User: The target is a bacterial anti-sigma factor antagonist.

Target sequence: MEITRRKEKDVSIVAVSGRIDAITAPDFEKSLDELIAAGDRVILIDLTALGYISSAGLRSILSSAKKLKALSGEILFTGLQGPVEEVFQISGFKSIFKIFPTEAEALGSM

Starting minibinder sequence: SNETPAERDERAKRIHAMLLRIKYRQVQRRARREGIRSIEKMIDLAMPMIREIERELDEALAAQ

All structures and binding outcomes here are computed predictions, not laboratory measurements.

Is predicted binding to the target lower or higher after the binder change E40->D?

Expert: Neither; it is essentially the same. E40, in the binder's second helix, rests against target K69. Aspartate keeps the negative charge on a shorter side chain and only grazes target K66 and K69, while binder E54 stops packing against target A56. These losses appear to matter little, and the starting design remains the baseline.

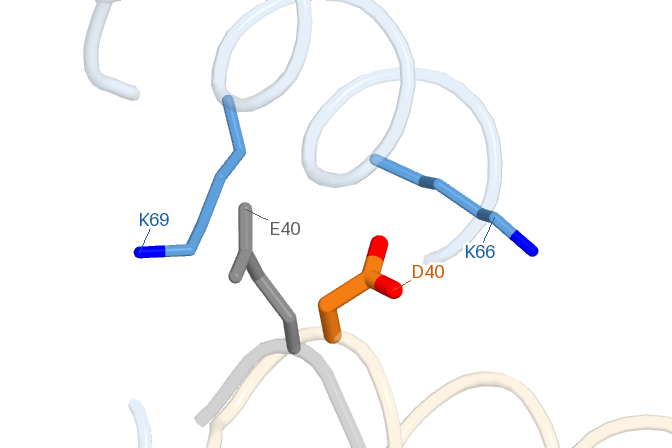
E40->D beside target K66 and K69, with the old side chain gray, the new one orange and target residues blue. Only one of the repeated predictions is pictured each time, with dashes for its possible hydrogen bonds; some don't hold up in repeat predictions, and the text doesn't count them.

User: How should the I53->A variant rank against the baseline in predicted binding?

Expert: Level with it. Binder I53, in the second helix, lies against target S55, whereas alanine has no consistent partner. Binder I50 gains contact with target L62 and F93, but the salt bridge from binder D9 to target R19 goes, as do hydrogen bonds from binder H16 and E54 to the target backbone. The gains may offset the losses. I53 stays.

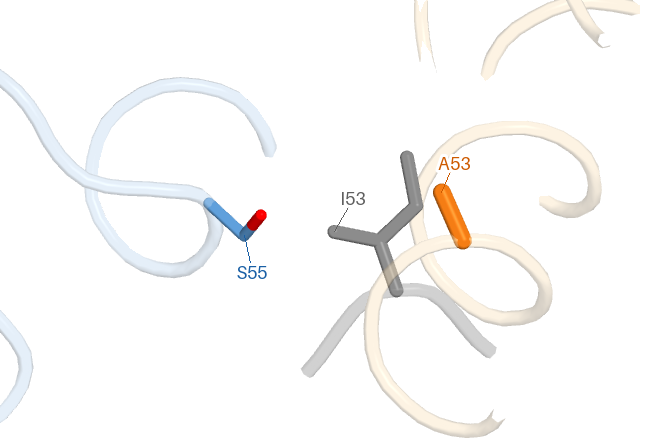
I53->A shown with target S55.

User: Explain whether the R8->Y variant is expected to gain or lose affinity.

Expert: Neither; predicted affinity is conserved. Position 8 is in the binder's first helix, and neither arginine nor tyrosine makes lasting contact with the target, which probably explains the tolerance. Elsewhere, binder L20 picks up contact with target S91. The change is not kept.

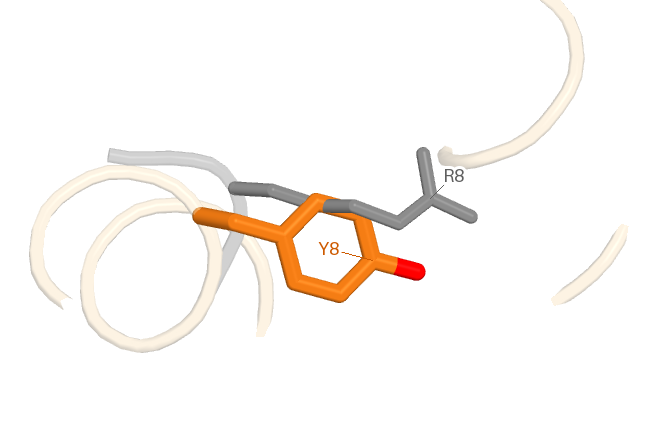
R8->Y, with no target residue near enough to be drawn.

User: Does I53->Q weaken predicted binding?

Expert: Yes, it does. Isoleucine sits against target S55, but the glutamine variant cannot be placed reliably on the target, so its contacts are unknown. Since alanine is tolerated, losing the isoleucine is unlikely to be the whole cause; a longer, polar side chain may suit this spot poorly. The baseline is unchanged.

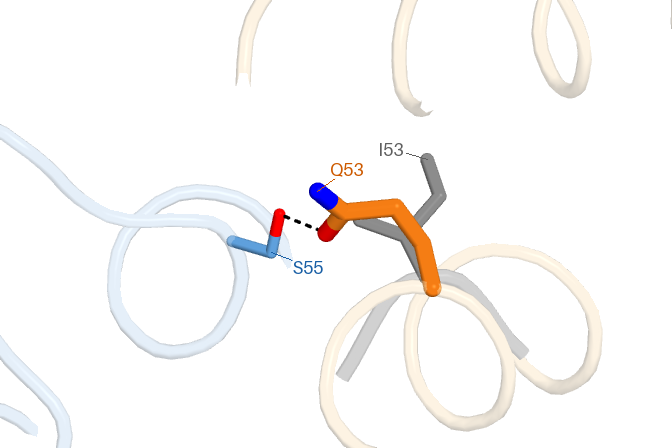
I53->Q shown with target S55.

User: Is modelled binding lower or higher after M47->I?

Expert: Neither; it is about the same. M47, in the binder's second helix, stretches across target R59, L62 and S63. The shorter, branched isoleucine keeps only L62, which suggests that methionine's extra reach is dispensable. The baseline retains M47.

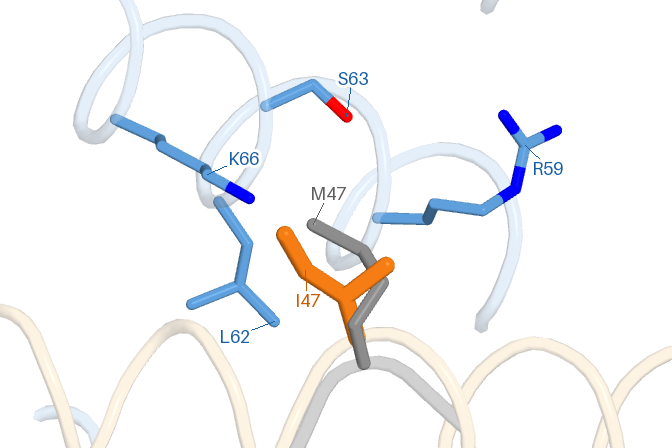
M47->I among target R59, L62, S63 and K66.

User: Where should the I50->L variant rank against the baseline?

Expert: Above it in predicted binding. Binder I50, in the second helix, sits against target S55, L58 and R59. Leucine keeps those neighbors and also reaches target L62. The two side chains are equal in size, but leucine branches farther from the backbone, which may fit this face of the target helix better. It also generally favors helices more. I50->L is carried forward into the baseline.

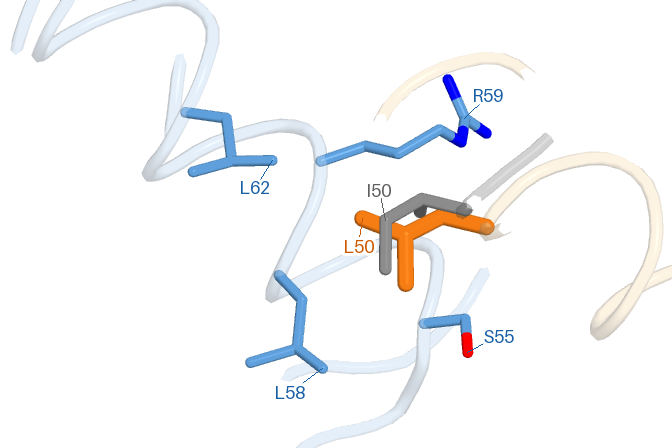
I50->L among target S55, L58, R59 and L62.

User: Does the E54->N variant gain or lose affinity compared with that baseline?

Expert: It is predicted to lose affinity. E54, in the binder's second helix, lies against target S55 and A56, hydrogen bonds to the A56 backbone and forms a salt bridge with target R59. Asparagine offers just a hydrogen bond to S55, probably because it is shorter and uncharged. Binder H16 also loses a hydrogen bond to target S55, and binder R21 a salt bridge with target E86. E54 stays.

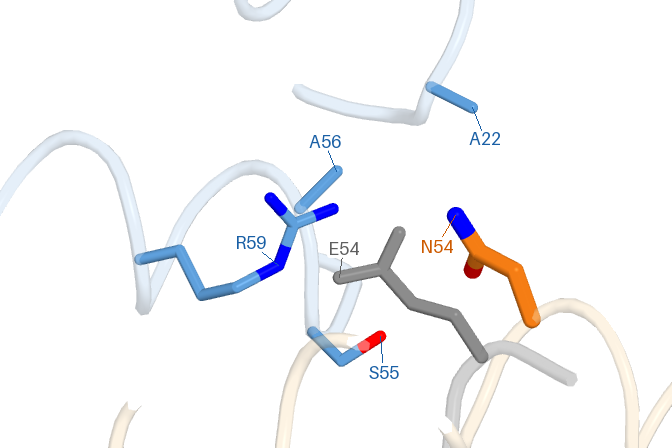
E54->N near target A22, S55, A56 and R59.

User: Does Y24->N weaken binding?

Expert: Yes, predicted binding falls sharply. Y24, in the binder's first helix, lies over target S91 and G92. Glycine has no side chain, so it leaves backbone exposed for a flat ring to cover, and the small, polar asparagine probably cannot do that job. This is an inference, since the variant has no dependable bound arrangement to inspect. The baseline keeps Y24.

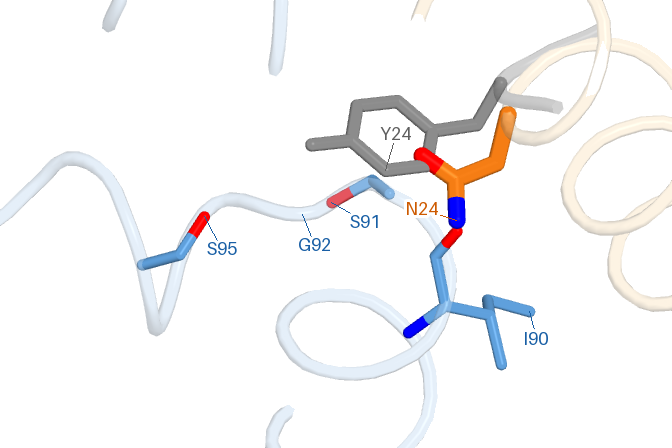
Y24->N laid onto the earlier design's pose, with target I90, S91, G92 and S95.

User: Is computed binding lower or higher after R51->S?

Expert: Neither; it is essentially unchanged. R51, in the binder's second helix, touches target R59, bringing positive charges close together. Serine removes that repulsion but only brushes R59, and binder L20 loses contact with target I90. Charge relief and lost packing may cancel out. This step leaves the baseline as it is.

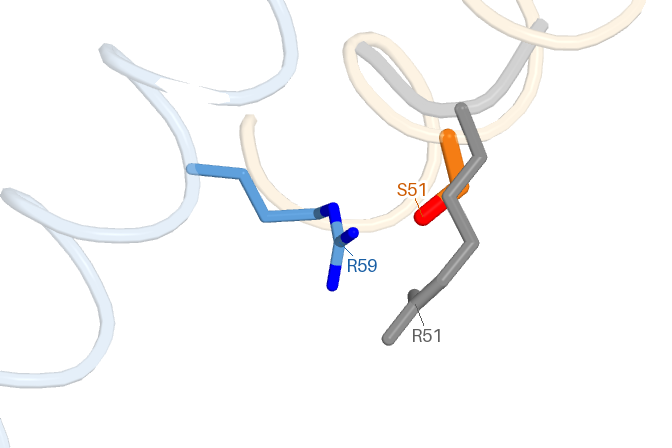
R51->S beside target R59.

User: How should the E54->M variant be ranked against the baseline?

Expert: Below it in predicted binding. Methionine preserves the packing against target S55 and A56, but loses the hydrogen bond to the A56 backbone and the salt bridge with target R59. New contacts from binder H16 to target Y52 and S55 do not make up the difference. Together with the asparagine result, this suggests that glutamate's charge and hydrogen bonding matter beyond filling the space. E54 is retained.

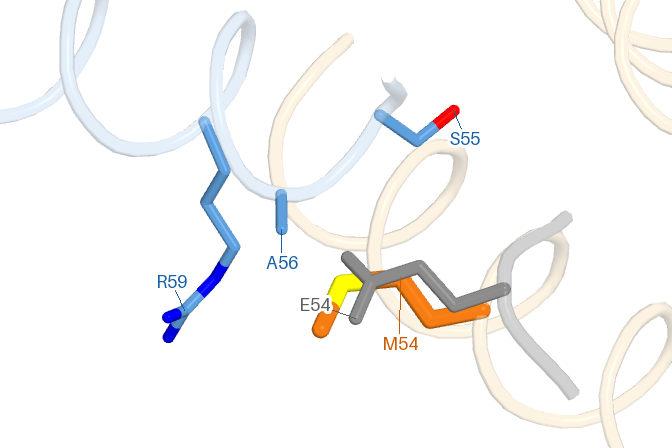
E54->M near target S55, A56 and R59.

User: Explain whether the I53->V variant gains or loses affinity.

Expert: It gains predicted affinity. Valine touches target S55 just as isoleucine does, so the contacts do not explain the gain. With alanine level and glutamine worse on the earlier baseline, a compact nonpolar side chain of intermediate size may fit best. I53->V joins I50->L in the baseline.

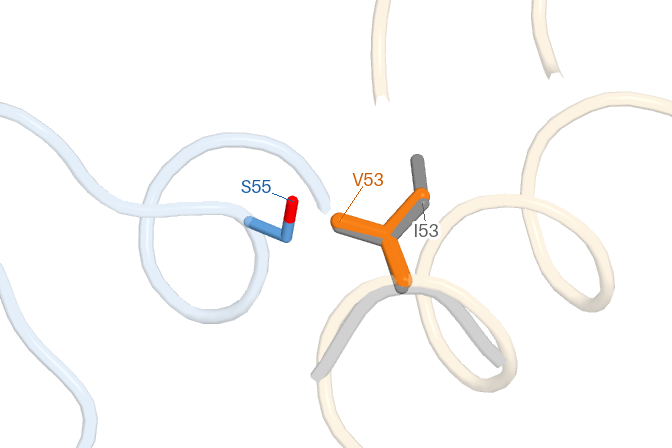
I53->V shown with target S55.

User: Does A46->L weaken binding?

Expert: No, it is predicted to strengthen it greatly. A46, in the binder's second helix, only skims target L62. Leucine extends toward target L62, S91, F93 and I96, touching each lightly, and binder L50 now meets F93 as well. The larger side chain plausibly fills space over a mostly hydrophobic patch, although such light contacts only partly account for so large an effect. A46->L is added to the baseline.

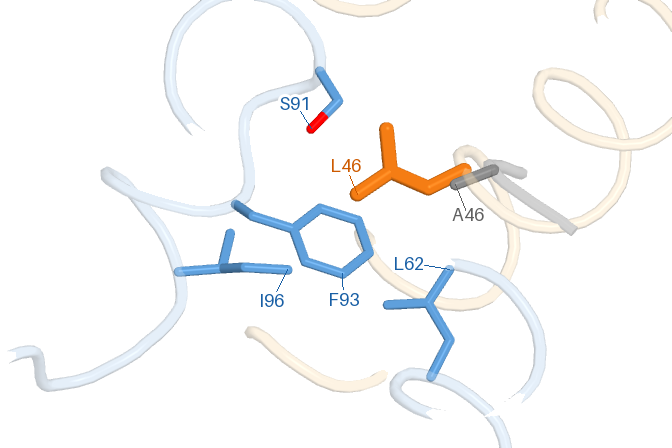
A46->L among target L62, S91, F93 and I96.

User: Is predicted binding lower or higher after L20->E?

Expert: Much lower. In the baseline, L20 in the binder's first helix nestles against target I90 and S91. The glutamate variant yields no trustworthy placement, so its contacts cannot be described. A likely cause is the cost of pulling a charged group out of water to sit beside the nonpolar I90. L20 stays.

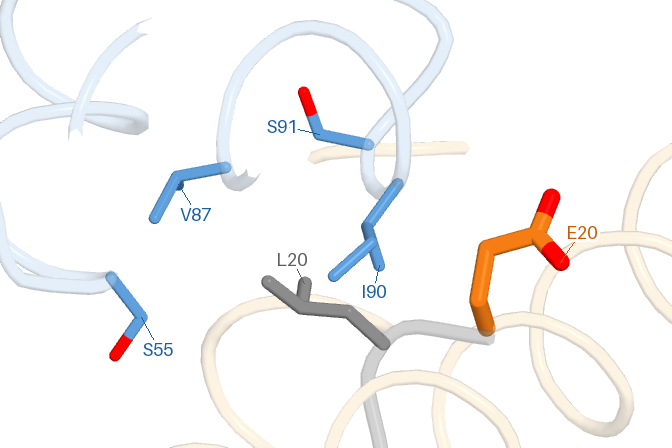
L20->E near target S55, V87, I90 and S91.

User: Where does the R21->L variant rank against the baseline in modelled binding?

Expert: Level with it. R21, in the binder's first helix, forms a salt bridge with target E86 and leans on target I90. Leucine gives up the bridge but keeps the I90 contact, so this charge pair seems dispensable, at least when a nonpolar side chain takes its place. The change is not carried forward.

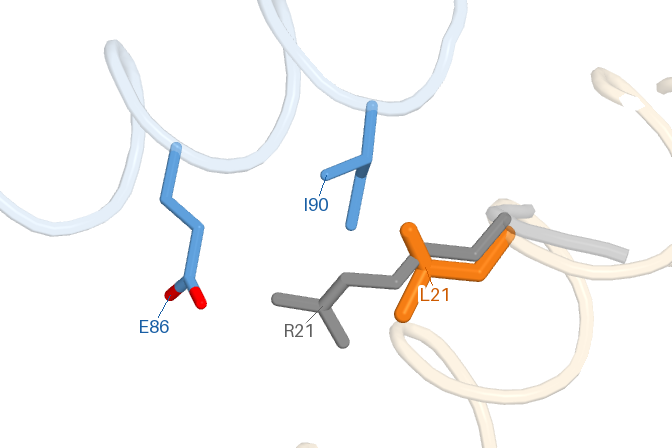
R21->L beside target E86 and I90.

User: Does the E40->Y variant gain or lose affinity relative to the baseline?

Expert: Neither; affinity is expected to be conserved. In the current baseline, binder E40 has no stable contact with the target. Tyrosine lies against target K66 and K69 and hydrogen bonds to the backbone of target A70, yet brings no clear benefit. As aspartate also makes little difference, this position probably contributes little. E40 remains.

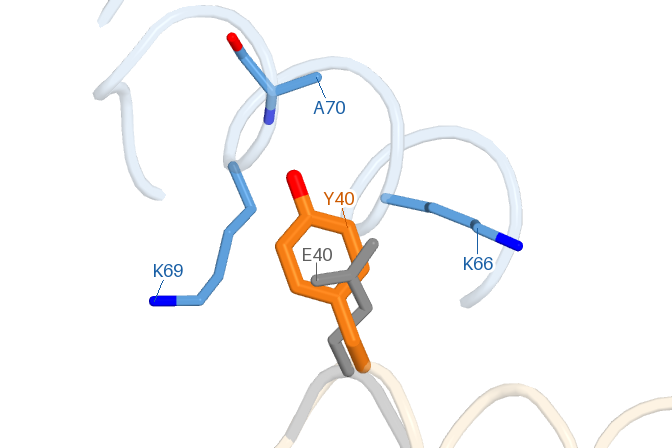
E40->Y near target K66, K69 and A70.

User: Does M47->E weaken binding?

Expert: No, predicted binding looks unaffected. Methionine's packing against target R59, L62 and S63 gives way to glancing contact with R59 and L62, and the glutamate forms no salt bridge. Like the isoleucine result, this suggests that a residue can sit in the interface without being essential to it. The baseline keeps M47.

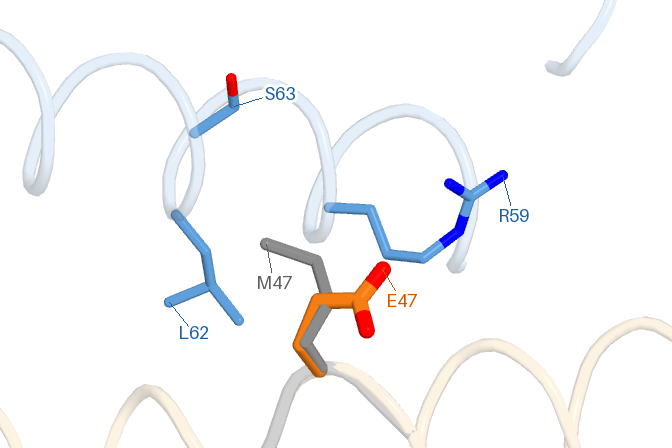
M47->E among target R59, L62 and S63.

User: Is computed binding lower or higher after M49->Q?

Expert: Lower. M49, in the binder's second helix, just brushes target S91, and glutamine has no persistent target contact. Binder Y24 loses contact with target I90, although binder L20 gains target L58 and binder L46 settles against target L62 and F93. These mixed shifts do not clearly explain the decline; methionine may help support neighboring binder side chains. M49 stays.

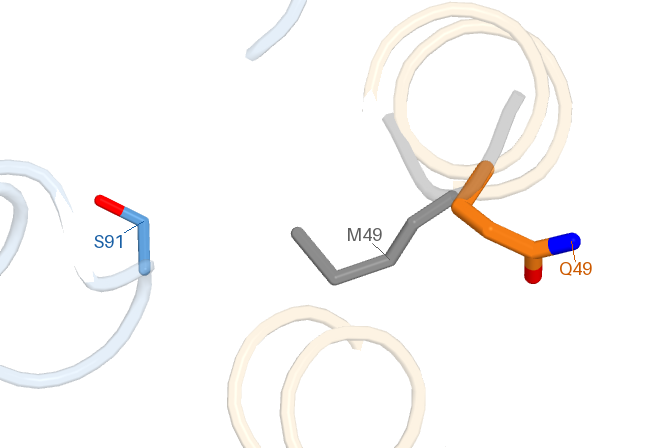
M49->Q shown with target S91.

User: Which design ranks best overall?

Expert: The one carrying A46->L/I50->L/I53->V. Its predicted binding is far better than that of the starting design, and its interface is modelled with confidence.

Final sequence: SNETPAERDERAKRIHAMLLRIKYRQVQRRARREGIRSIEKMIDLLMPMLREVERELDEALAAQ

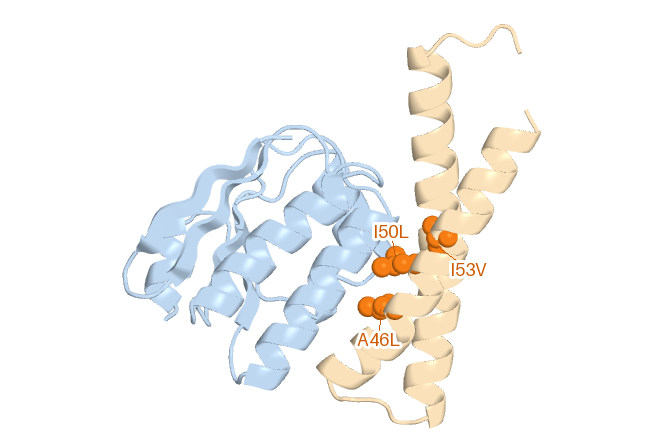
The whole final complex, with the target pale blue, the binder pale orange and the side chains of A46->L/I50->L/I53->V as orange spheres.

User: What does this target want from a binder?

Expert: The predictions favor nonpolar side chains over the target surface formed by L58, L62, I90, F93 and I96. On the binder's second helix, that means leucine at 46, which gives the largest gain, and leucine at 50. Nearby, they favor a compact valine at 53, methionine over glutamine at 49, and glutamate at 54 to pair with target R59. On the first helix, they favor leucine at 20 against target I90 and S91, and tyrosine at 24, which in the final complex covers target I90, S91 and G92 and hydrogen bonds to target S95.

Binder positions 8, 21, 40, 47 and 51 tolerate the replacements tried. Binder K13, H16, I43 and D44 also contact the target, but no step tests their importance.

The changes to avoid most are a negative charge at binder position 20 and a small polar residue in place of the ring at 24. The predictions also disfavor glutamine at 49 or 53, and the uncharged replacements tried at 54.